Mutations in a nanobody modelled against a Cellulomonas STAS domain-containing protein

Target, a STAS domain-containing protein from Cellulomonas: MSAHDETLDDSPGGQLLVDDADPTTLVATGEIDVFVVEGLAEHVGAPRTDTGRRLAAEGVRTVDVSGAEYVDSGFIGLVASLAAAAAPDRVRVRGASGQVSDVLTLTGLDSLVELV

Starting binder, a nanobody (VHH): EVQLVESGGGLVQTGGSLRLSCTASGSTSGTLVIGWYRQVPGTQYELVAGILILDIIEYEDSVKGRFTISRDNAKNTLYLQMNSLKPEDTGMYYCAGLYRGDGGWSWGQGTQVTVSS

The two are predicted to dock like this:
Amino acid sequence: MSAHDETLDDSPGGQLLVDDADPTTLVATGEIDVFVVEGLAEHVGAPRTDTGRRLAAEGVRTVDVSGAEYVDSGFIGLVASLAAAAAPDRVRVRGASGQVSDVLTLTGLDSLVELV
Amino acid sequence: EVQLVESGGGLVQTGGSLRLSCTASGSTSGTLVIGWYRQVPGTQYELVAGILILDIIEYEDSVKGRFTISRDNAKNTLYLQMNSLKPEDTGMYYCAGLYRGDGGWSWGQGTQVTVSS
């Protein structure tokens, strides 16, 4: 494990934001790891472990992953939390393919959400 | 299909404790989410405590440290231990789950919890 200096890396990576034009949709692009999820948590003003529940309370019901190339367990936990908090509504995951689709299947999230 | 039956609700004074139980019957293999939801009249359902995929356990902020969710898989039973109860915990508590192979959420009929001052 290498030590890192305090300089932040500015390069664009993954992004996870509620869509300004449709506030019921969370949009994921690029590579979504725990650090991207933590950035969303900071933006909504909630701990990472509460972010899904907070988003459900604000009306989020769709997660658009059509632009996502990679997700990890942090993202899966976020969506599972959102889906549980949205009950009895079903959360929709739009545009899953490749690695993202494989991870949804492996974790069982494909049965918890509606794939569209 | 899965049927869920809650029990253990009742009237209790502030500071008291209750233990809710939810027994599942039917095809319970492949549980994806199982949890306790509550409804204060005129509001949406609120997840109180849940056991999600990947064994993620979640609690609503106001119950953290006071409520504990657990399950006994041999008995197909989910529990909610509710300690240090407050009047704002009053509501109808529902057990709900989503099971692999089912078409949607399964809900119990609910059990009333009333906390008096």
């Amino acid at each position: 494990m290498s030590a890192h200096d305090e300089t932040l890396d500015d390069s664009p990576g993954g992004q996870l934001l509620v869509d300004d034009a449709d506030p019921t949709t969370l949009v994921a692009t690029g590579e979504i790891d725990v650090f991207v999820v933590e950035g969303l948590a900071e933006h909504v003003g909630a701990p990472r472990t509460d972010t899904g529940r907070r988003l459900a309370a604000e009306g989020v019901r769709t997660v658009d992953v059509s632009g996502a190339e990679y997700v990890d367990s942090g993202f899966i936990g976020l969506v599972a939390s959102l889906a549980a908090a949205a009950a009895p509504d079903r959360v929709r995951v739009r545009g899953a393919s490749g690695q993202v689709s494989d991870v949804l299947t492996l974790t069982g999230l494909d049965s918890l959400v509606e794939l569209v | 299909e899965v049927q869920l039956v809650e029990s253990g609700g009742g009237l209790v004074q502030t500071g008291g404790s209750l233990r809710l139980s939810c027994t599942a019957s039917g095809s319970t293999s492949g549980t994806l989410v199982i949890g306790w939801y509550r409804q204060v009249p005129g509001t949406q359902y609120e997840l109180v405590a849940g056991i999600l995929i990947l064994d993620i356990i979640e609690y609503e902020d106001s119950v953290k440290g006071r409520f504990t969710i657990s399950r006994d898989n041999a008995k197909n039973t989910l529990y909610l231990q509710m300690n240090s109860l407050k009047p704002e915990d009053t509501g109808m508590y529902y057990c709900a789950g989503l099971y692999r192979g089912d078409g949607g959420w399964s809900w119990g009929q609910g059990t009333q919890v009333t906390v008096s001052s």

The site was a largely helical target surface, with Ala80, Ala84, Leu109 and Leu112 forming a nonpolar patch beside the loop from Ala87 to Arg90. All three CDRs of the nanobody contacted it, as did the framework, which also made salt bridges to target Asp50 and Arg53. Residues are numbered sequentially along each chain, not by an antibody scheme.

Every outcome came from a computed score for a predicted structure, and nothing was measured. Each variant was made from, and compared with, the best design up to that point, called the parent sequence.

The variant L52N+L54I scored far below the starting design. In CDR2, Leu52 had rested against target Ala80, Ser81 and Ala84, while Leu54 had only grazed Ile76. The variant could not be placed reliably. Setting a polar amide against alanines was the likelier cause, although the mutations were not tested separately.

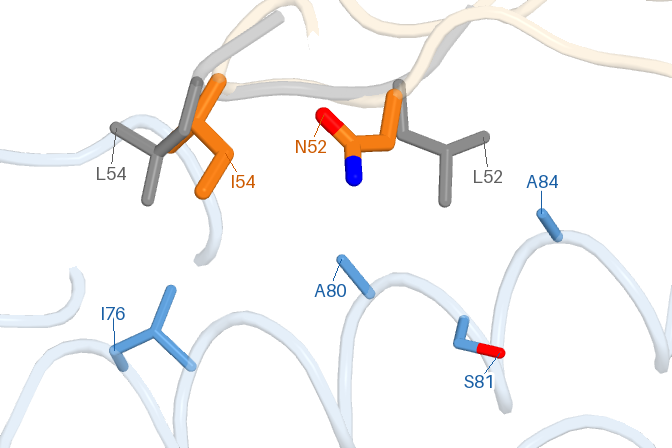
L52N+L54I laid onto the parent pose near Ala80, Ser81 and Ala84, with old side chains gray, new ones orange and target residues blue. Each close-up shows one of several predicted models, with close polar atoms joined by dashes; the discussion ignores those that don't recur across predictions.

With W105M, the modelled interaction became weaker. Trp105 in CDR3 had lain across target Ala84, Ala87 and Pro88, where helix gives way to loop. Methionine is hydrophobic but lacks the broad, rigid face of an indole, which may explain why no dependable pose emerged.

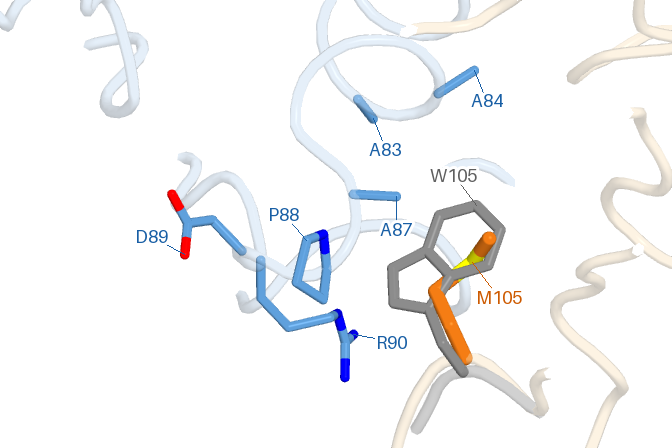
W105M laid onto the parent pose beside target Ala84, Ala87 and Pro88.

I56N+W105Y ranked worse than the parent sequence, and its placement was uncertain. Ile56 in CDR2 had made only glancing contact with target Gly77. Tyrosine kept an aromatic ring at binder position 105, but a smaller one with a polar hydroxyl, and either this or the new asparagine could have been responsible.

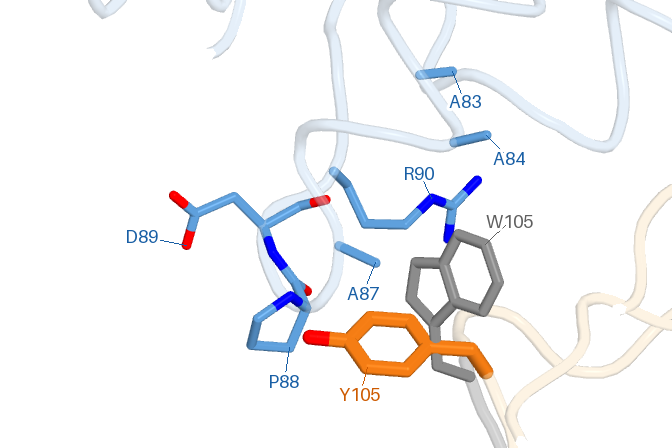
W105Y superimposed on the parent pose, with target Ala83, Ala84 and Ala87 through Arg90.

Predicted affinity was far lower for W105L. The model no longer settled on a binding arrangement, suggesting that a branched aliphatic side chain could not cover target Ala84, Ala87 and Pro88 as tryptophan had.

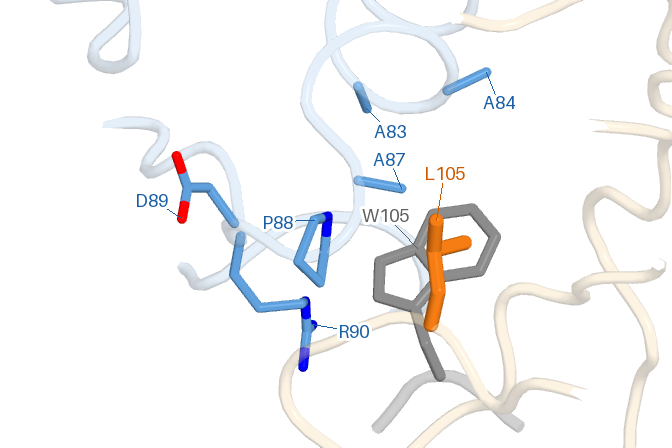
W105L placed on the parent pose near target Ala84, Ala87 and Pro88.

G101D+W105L scored below the parent sequence. The nanobody adopted a different pose, in which Asp101, replacing a CDR3 glycine with no stable contact, formed a salt bridge to target Arg48, and Leu105 lay against target Leu106. These contacts apparently did not make up for the original arrangement around the tryptophan.

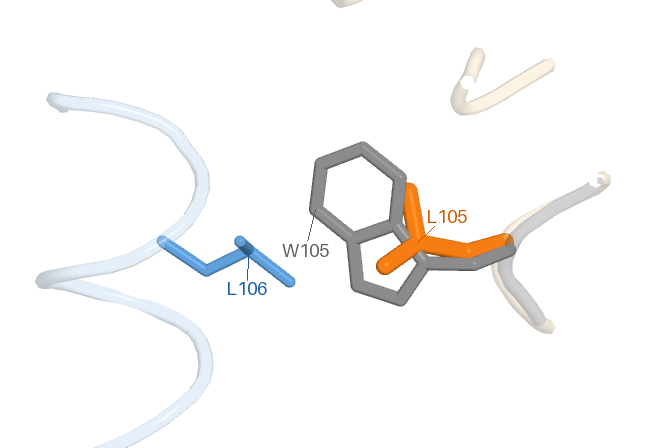
W105L beside target Leu106, with the parent binder laid onto the new pose.

For L32Q+I53Q, the modelled interaction was much weaker. Leu32 in CDR1 had contacted target Ser111, and Ile53 in CDR2 had sat against Ala80 and Leu109. Glutamine is costly to bury without hydrogen-bond partners, a plausible problem on this patch, but no trustworthy structure was obtained and neither mutation was isolated.

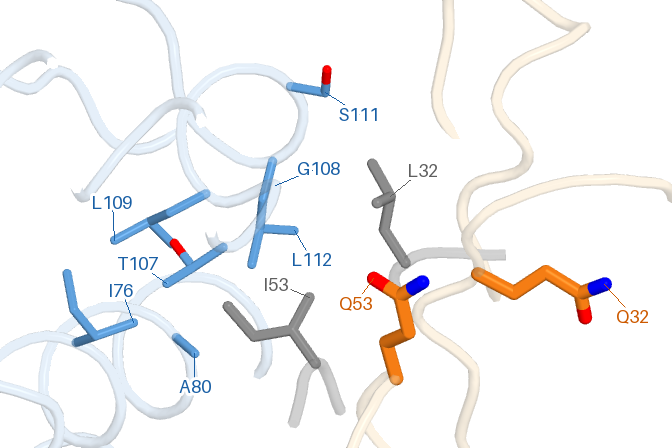
L32Q+I53Q laid onto the parent pose near target Ala80, Leu109 and Ser111.

The pair L32I+R100L ranked far worse. Both original residues had engaged target Ser111, Leu32 through packing and Arg100 of CDR3 through a hydrogen bond. A leucine side chain cannot donate that bond, and isoleucine branches closer to the backbone, so either change might account for the unresolved pose.

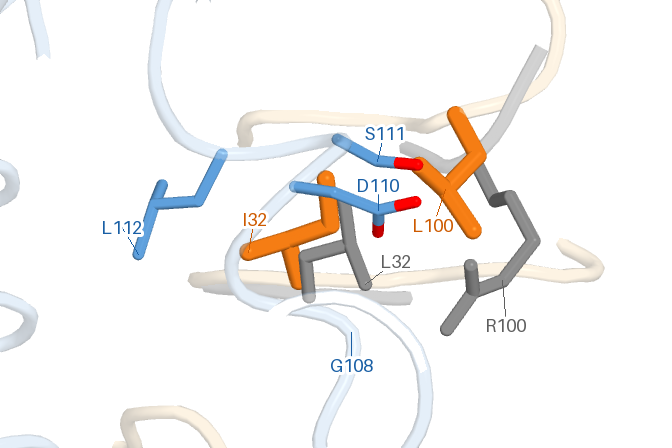
L32I+R100L superimposed on the parent pose around target Asp110, Ser111 and Leu112.

V33F+I57L gave a much lower predicted affinity, with no reliable placement. Val33 in CDR1 had touched target Leu112, whereas Ile57 in CDR2 had no persistent target contact. A phenyl ring may have been too bulky for the valine's space, though an indirect effect of I57L could not be excluded.

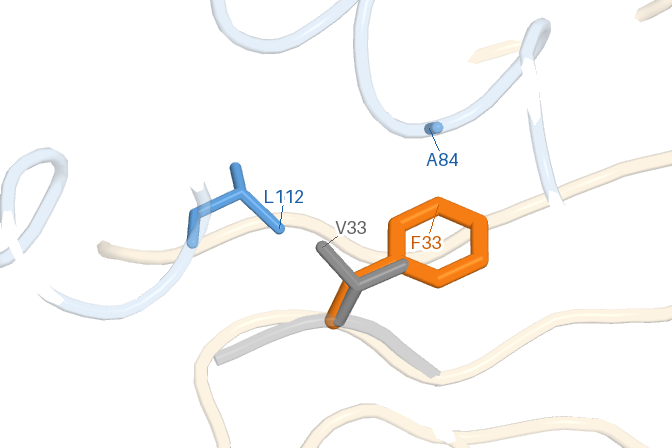
V33F placed on the parent pose with target Ala84 and Leu112.

W105V scored far below the parent sequence, which was still the starting design. The pose was again uncertain. Valine probably reached too little of the target surface, at Ala84, Ala87 and Pro88, that the indole had covered.

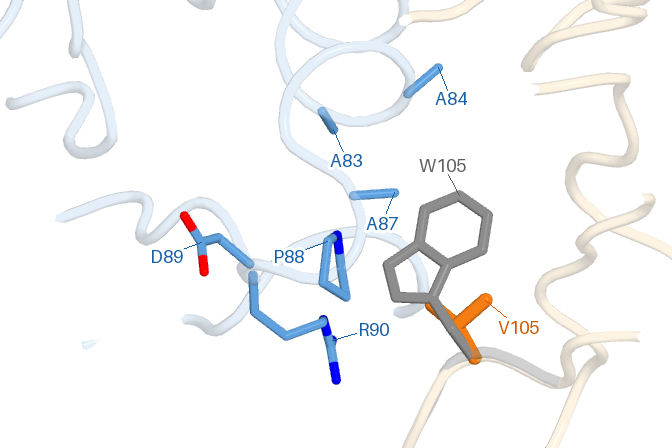
W105V laid onto the parent pose beside target Ala84, Ala87 and Pro88.

G103S scored far above the starting design and became the parent sequence. Gly103 in CDR3 had only brushed target Arg90, whereas Ser103 formed a backbone hydrogen bond to it. Binder Leu98 also gained contact with Arg90, and Leu32 and Ile53 with target Leu112. Because the new bond used the backbone, serine may have acted by restricting a flexible loop to a suitable shape.

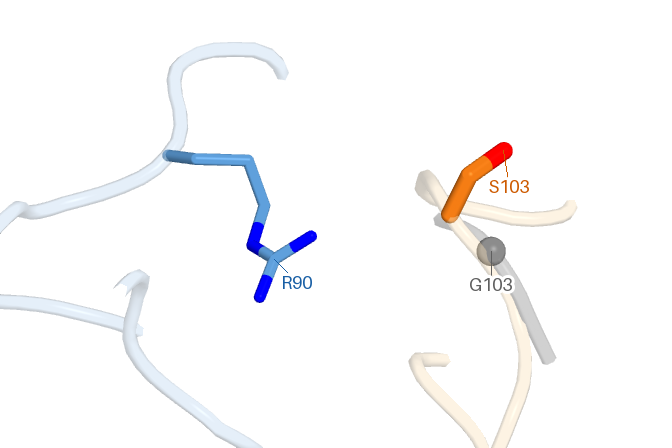
G103S beside target Arg90.

L54F+Y59K ranked far worse than this new parent sequence. In CDR2, Phe54 kept the contact that leucine had been making with target Thr107, while Lys59 lost tyrosine's faint contact with Arg53. Binder Ile53 also came away from target Leu112. Added bulk or a positive charge near Arg53 may have contributed, but these modest changes did not clearly explain so large a drop.

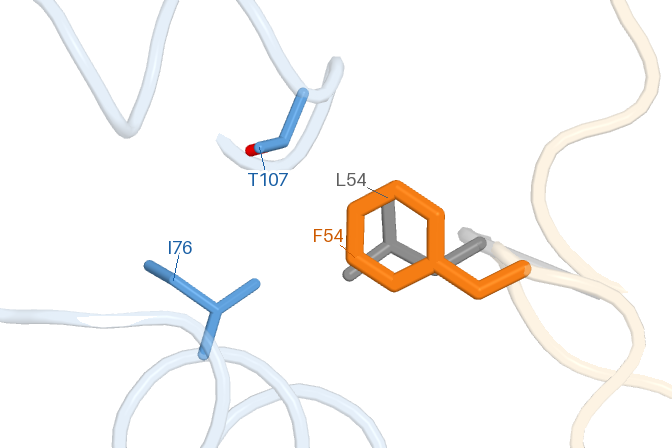
L54F with target Ile76 and Thr107.

When W105V was introduced into the Ser103 background, predicted affinity fell sharply. Here Trp105 had supplemented its packing with a hydrogen bond to the backbone of target Asp89, which a valine side chain cannot make. The variant had no dependable pose, so Ser103 evidently did not relieve the need for tryptophan.

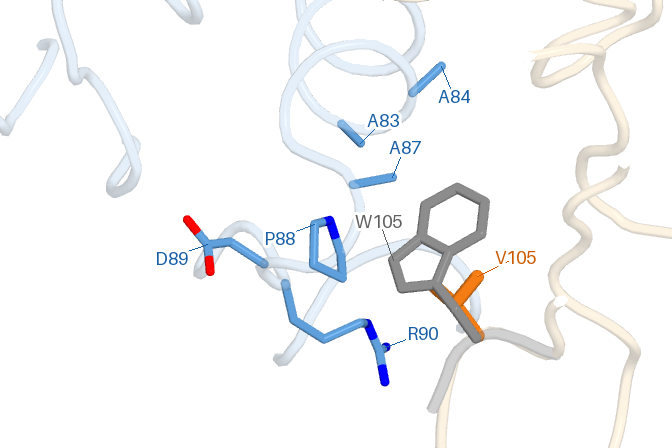
W105V superimposed on the parent pose near target Ala84, Pro88 and Asp89.

S29F+E58N weakened the modelled interaction. Position 29 in CDR1 made no lasting target contact with either side chain. Glu58 in CDR2 had formed a salt bridge to target Arg53 and a hydrogen bond to Ser81; Asn58 kept the latter and bonded to the Thr49 backbone, but merely rested against Arg53. Some packing appeared elsewhere, while binder Leu32 left target Ser111 and Leu112, and Ile53 left Leu112. Losing the charge pair was a plausible, though not isolated, cause.

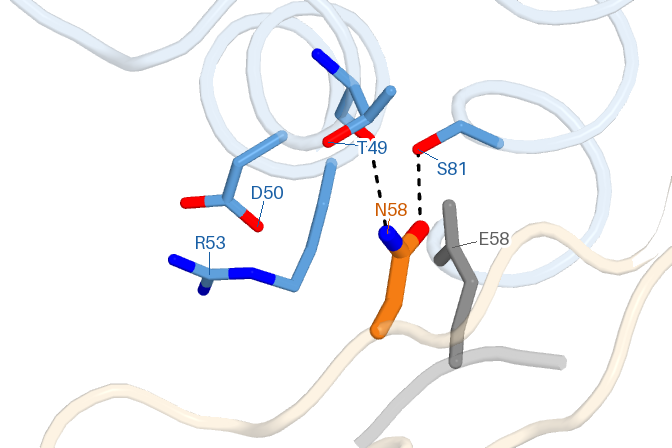
E58N among target Thr49, Asp50, Arg53 and Ser81.

E58D+L98V ranked better, and both mutations were carried forward. The shorter Asp58 retained the salt bridge to target Arg53 but gave up Ser81, while Val98 in CDR3 kept Leu112 and exchanged Arg90 for Ser111. Among other shifts, framework Leu47 gained packing and a backbone hydrogen bond with Arg53, as Asp61 lost its salt bridge there. The shorter acid may have improved the fit around Arg53, but neither mutation could be credited alone.

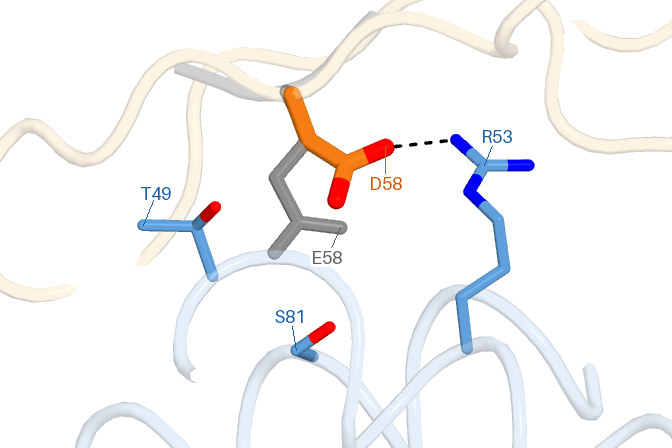
E58D with target Thr49, Arg53 and Ser81.

V98R+S103G scored about level with the parent sequence and was not retained. Arg98 still touched target Leu112 and hydrogen-bonded to the Ser111 backbone, but brought a positive charge close to Arg90. Gly103 lost the backbone bond to Arg90, while binder Leu32 regained target Leu112 and Asp58 bonded to Ser81. Gains and losses may have cancelled.

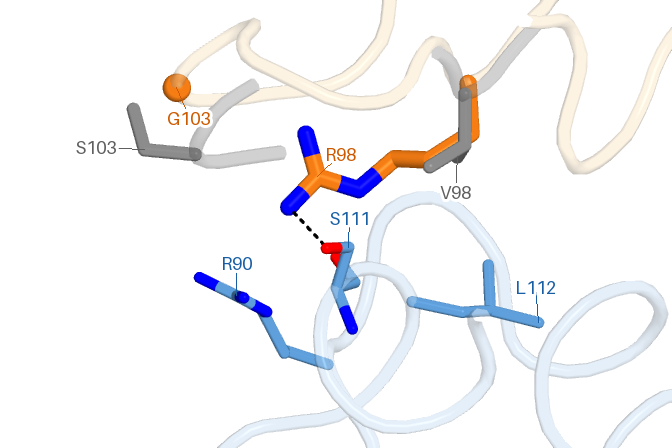
V98R+S103G near target Arg90, Ser111 and Leu112.

With V98F+D102S, predicted affinity was higher, and this variant became the parent sequence. Phe98 reached both target Arg90 and Leu112, a setting suited to a ring that can lie against arginine and leucine alike. Ser102, like the aspartate before it, only skimmed target Ser111. Binder Leu32 gained contact with Leu112, Trp105 with Pro88, and Asp58 a hydrogen bond to Ser81. The contacts pointed toward Phe98, although its effect was not separated from that of D102S.

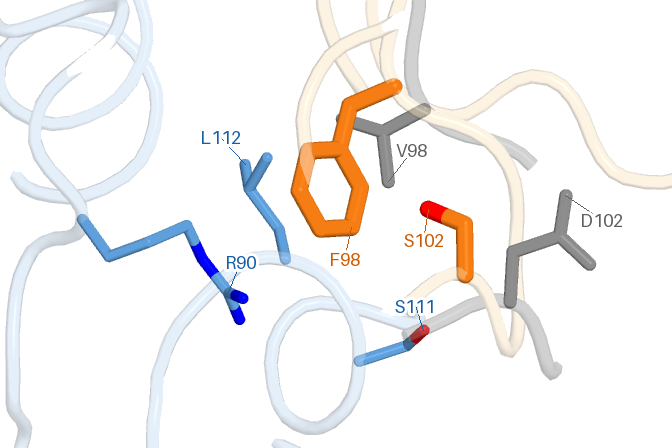
V98F+D102S near target Arg90, Ser111 and Leu112.

W105S made the modelled interaction far weaker. Trp105 had by now been contacting target Leu112 as well as Ala84, Ala87 and Pro88. A small polar serine presumably left that surface uncovered, and the complex could not be modelled with confidence.

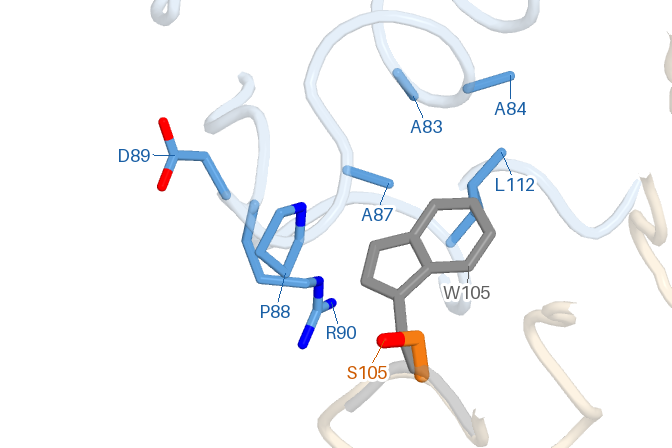
W105S laid onto the parent pose beside target Ala84, Ala87, Pro88 and Leu112.

D58K ranked far worse than the parent sequence. The salt bridge to target Arg53 and hydrogen bond to Ser81 gave way to a bond with the Thr49 backbone, and binder Leu47 lost its contacts with Arg53 and Ala84. Reversing the charge beside an arginine probably disturbed the neighbouring framework contacts as well.

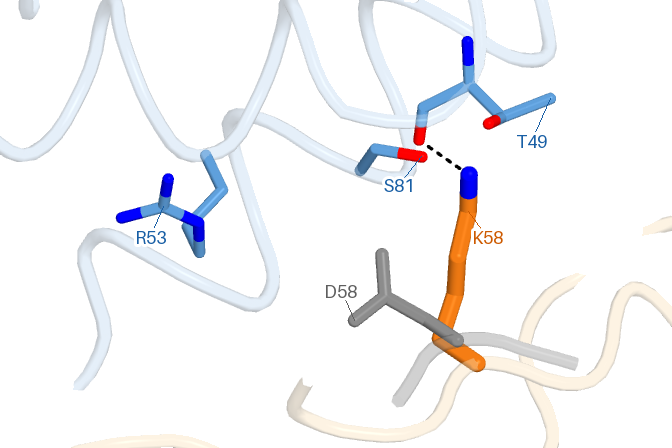
D58K with target Thr49, Arg53 and Ser81.

The best design overall carried E58D+L98F+D102S+G103S, ranked far better than the start and had a confidently predicted interface. Its sequence was: EVQLVESGGGLVQTGGSLRLSCTASGSTSGTLVIGWYRQVPGTQYELVAGILILDIIDYEDSVKGRFTISRDNAKNTLYLQMNSLKPEDTGMYYCAGFYRGSSGWSWGQGTQVTVSS

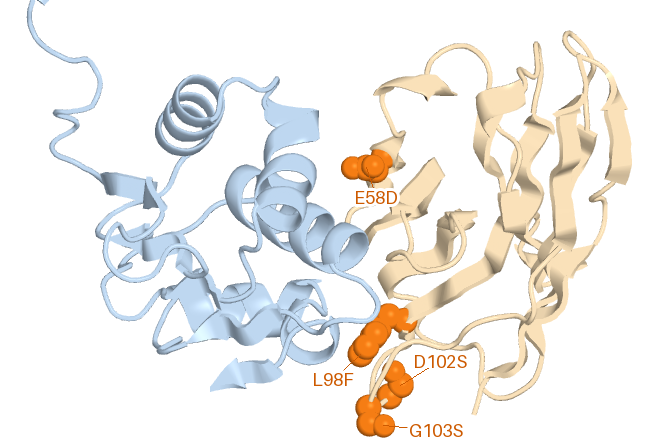
The final complex, with the target pale blue, the binder pale orange and side chains that differ from the start as orange spheres.

Taken together, the predictions favored a binder that covered the target's nonpolar patch and engaged the flanking Arg53 and Arg90. The clearest preference was for tryptophan at binder position 105, over target Ala84, Ala87 and Pro88: methionine, leucine, valine and serine each ranked worse alone, as did tyrosine alongside another mutation. Serine at 103, with its backbone bond to Arg90, gave the only gain traced to a single mutation, although glycine was tolerated together with Arg98. Position 98 accepted varied side chains that kept contact with target Leu112, with phenylalanine in the best design, and position 58 favored an acid facing Arg53.

The best-ranked designs also kept aliphatic residues at binder positions 32, 33 and 52 to 54, though the evidence there came from paired mutations. Framework Tyr37, Leu47, Lys64 and Trp107 contributed contacts but were never varied. The predictions argued against replacing Trp105 or putting a positive charge at 58 and, more tentatively, against polar amides at 32, 52 and 53 or bulky rings at 33 and 54.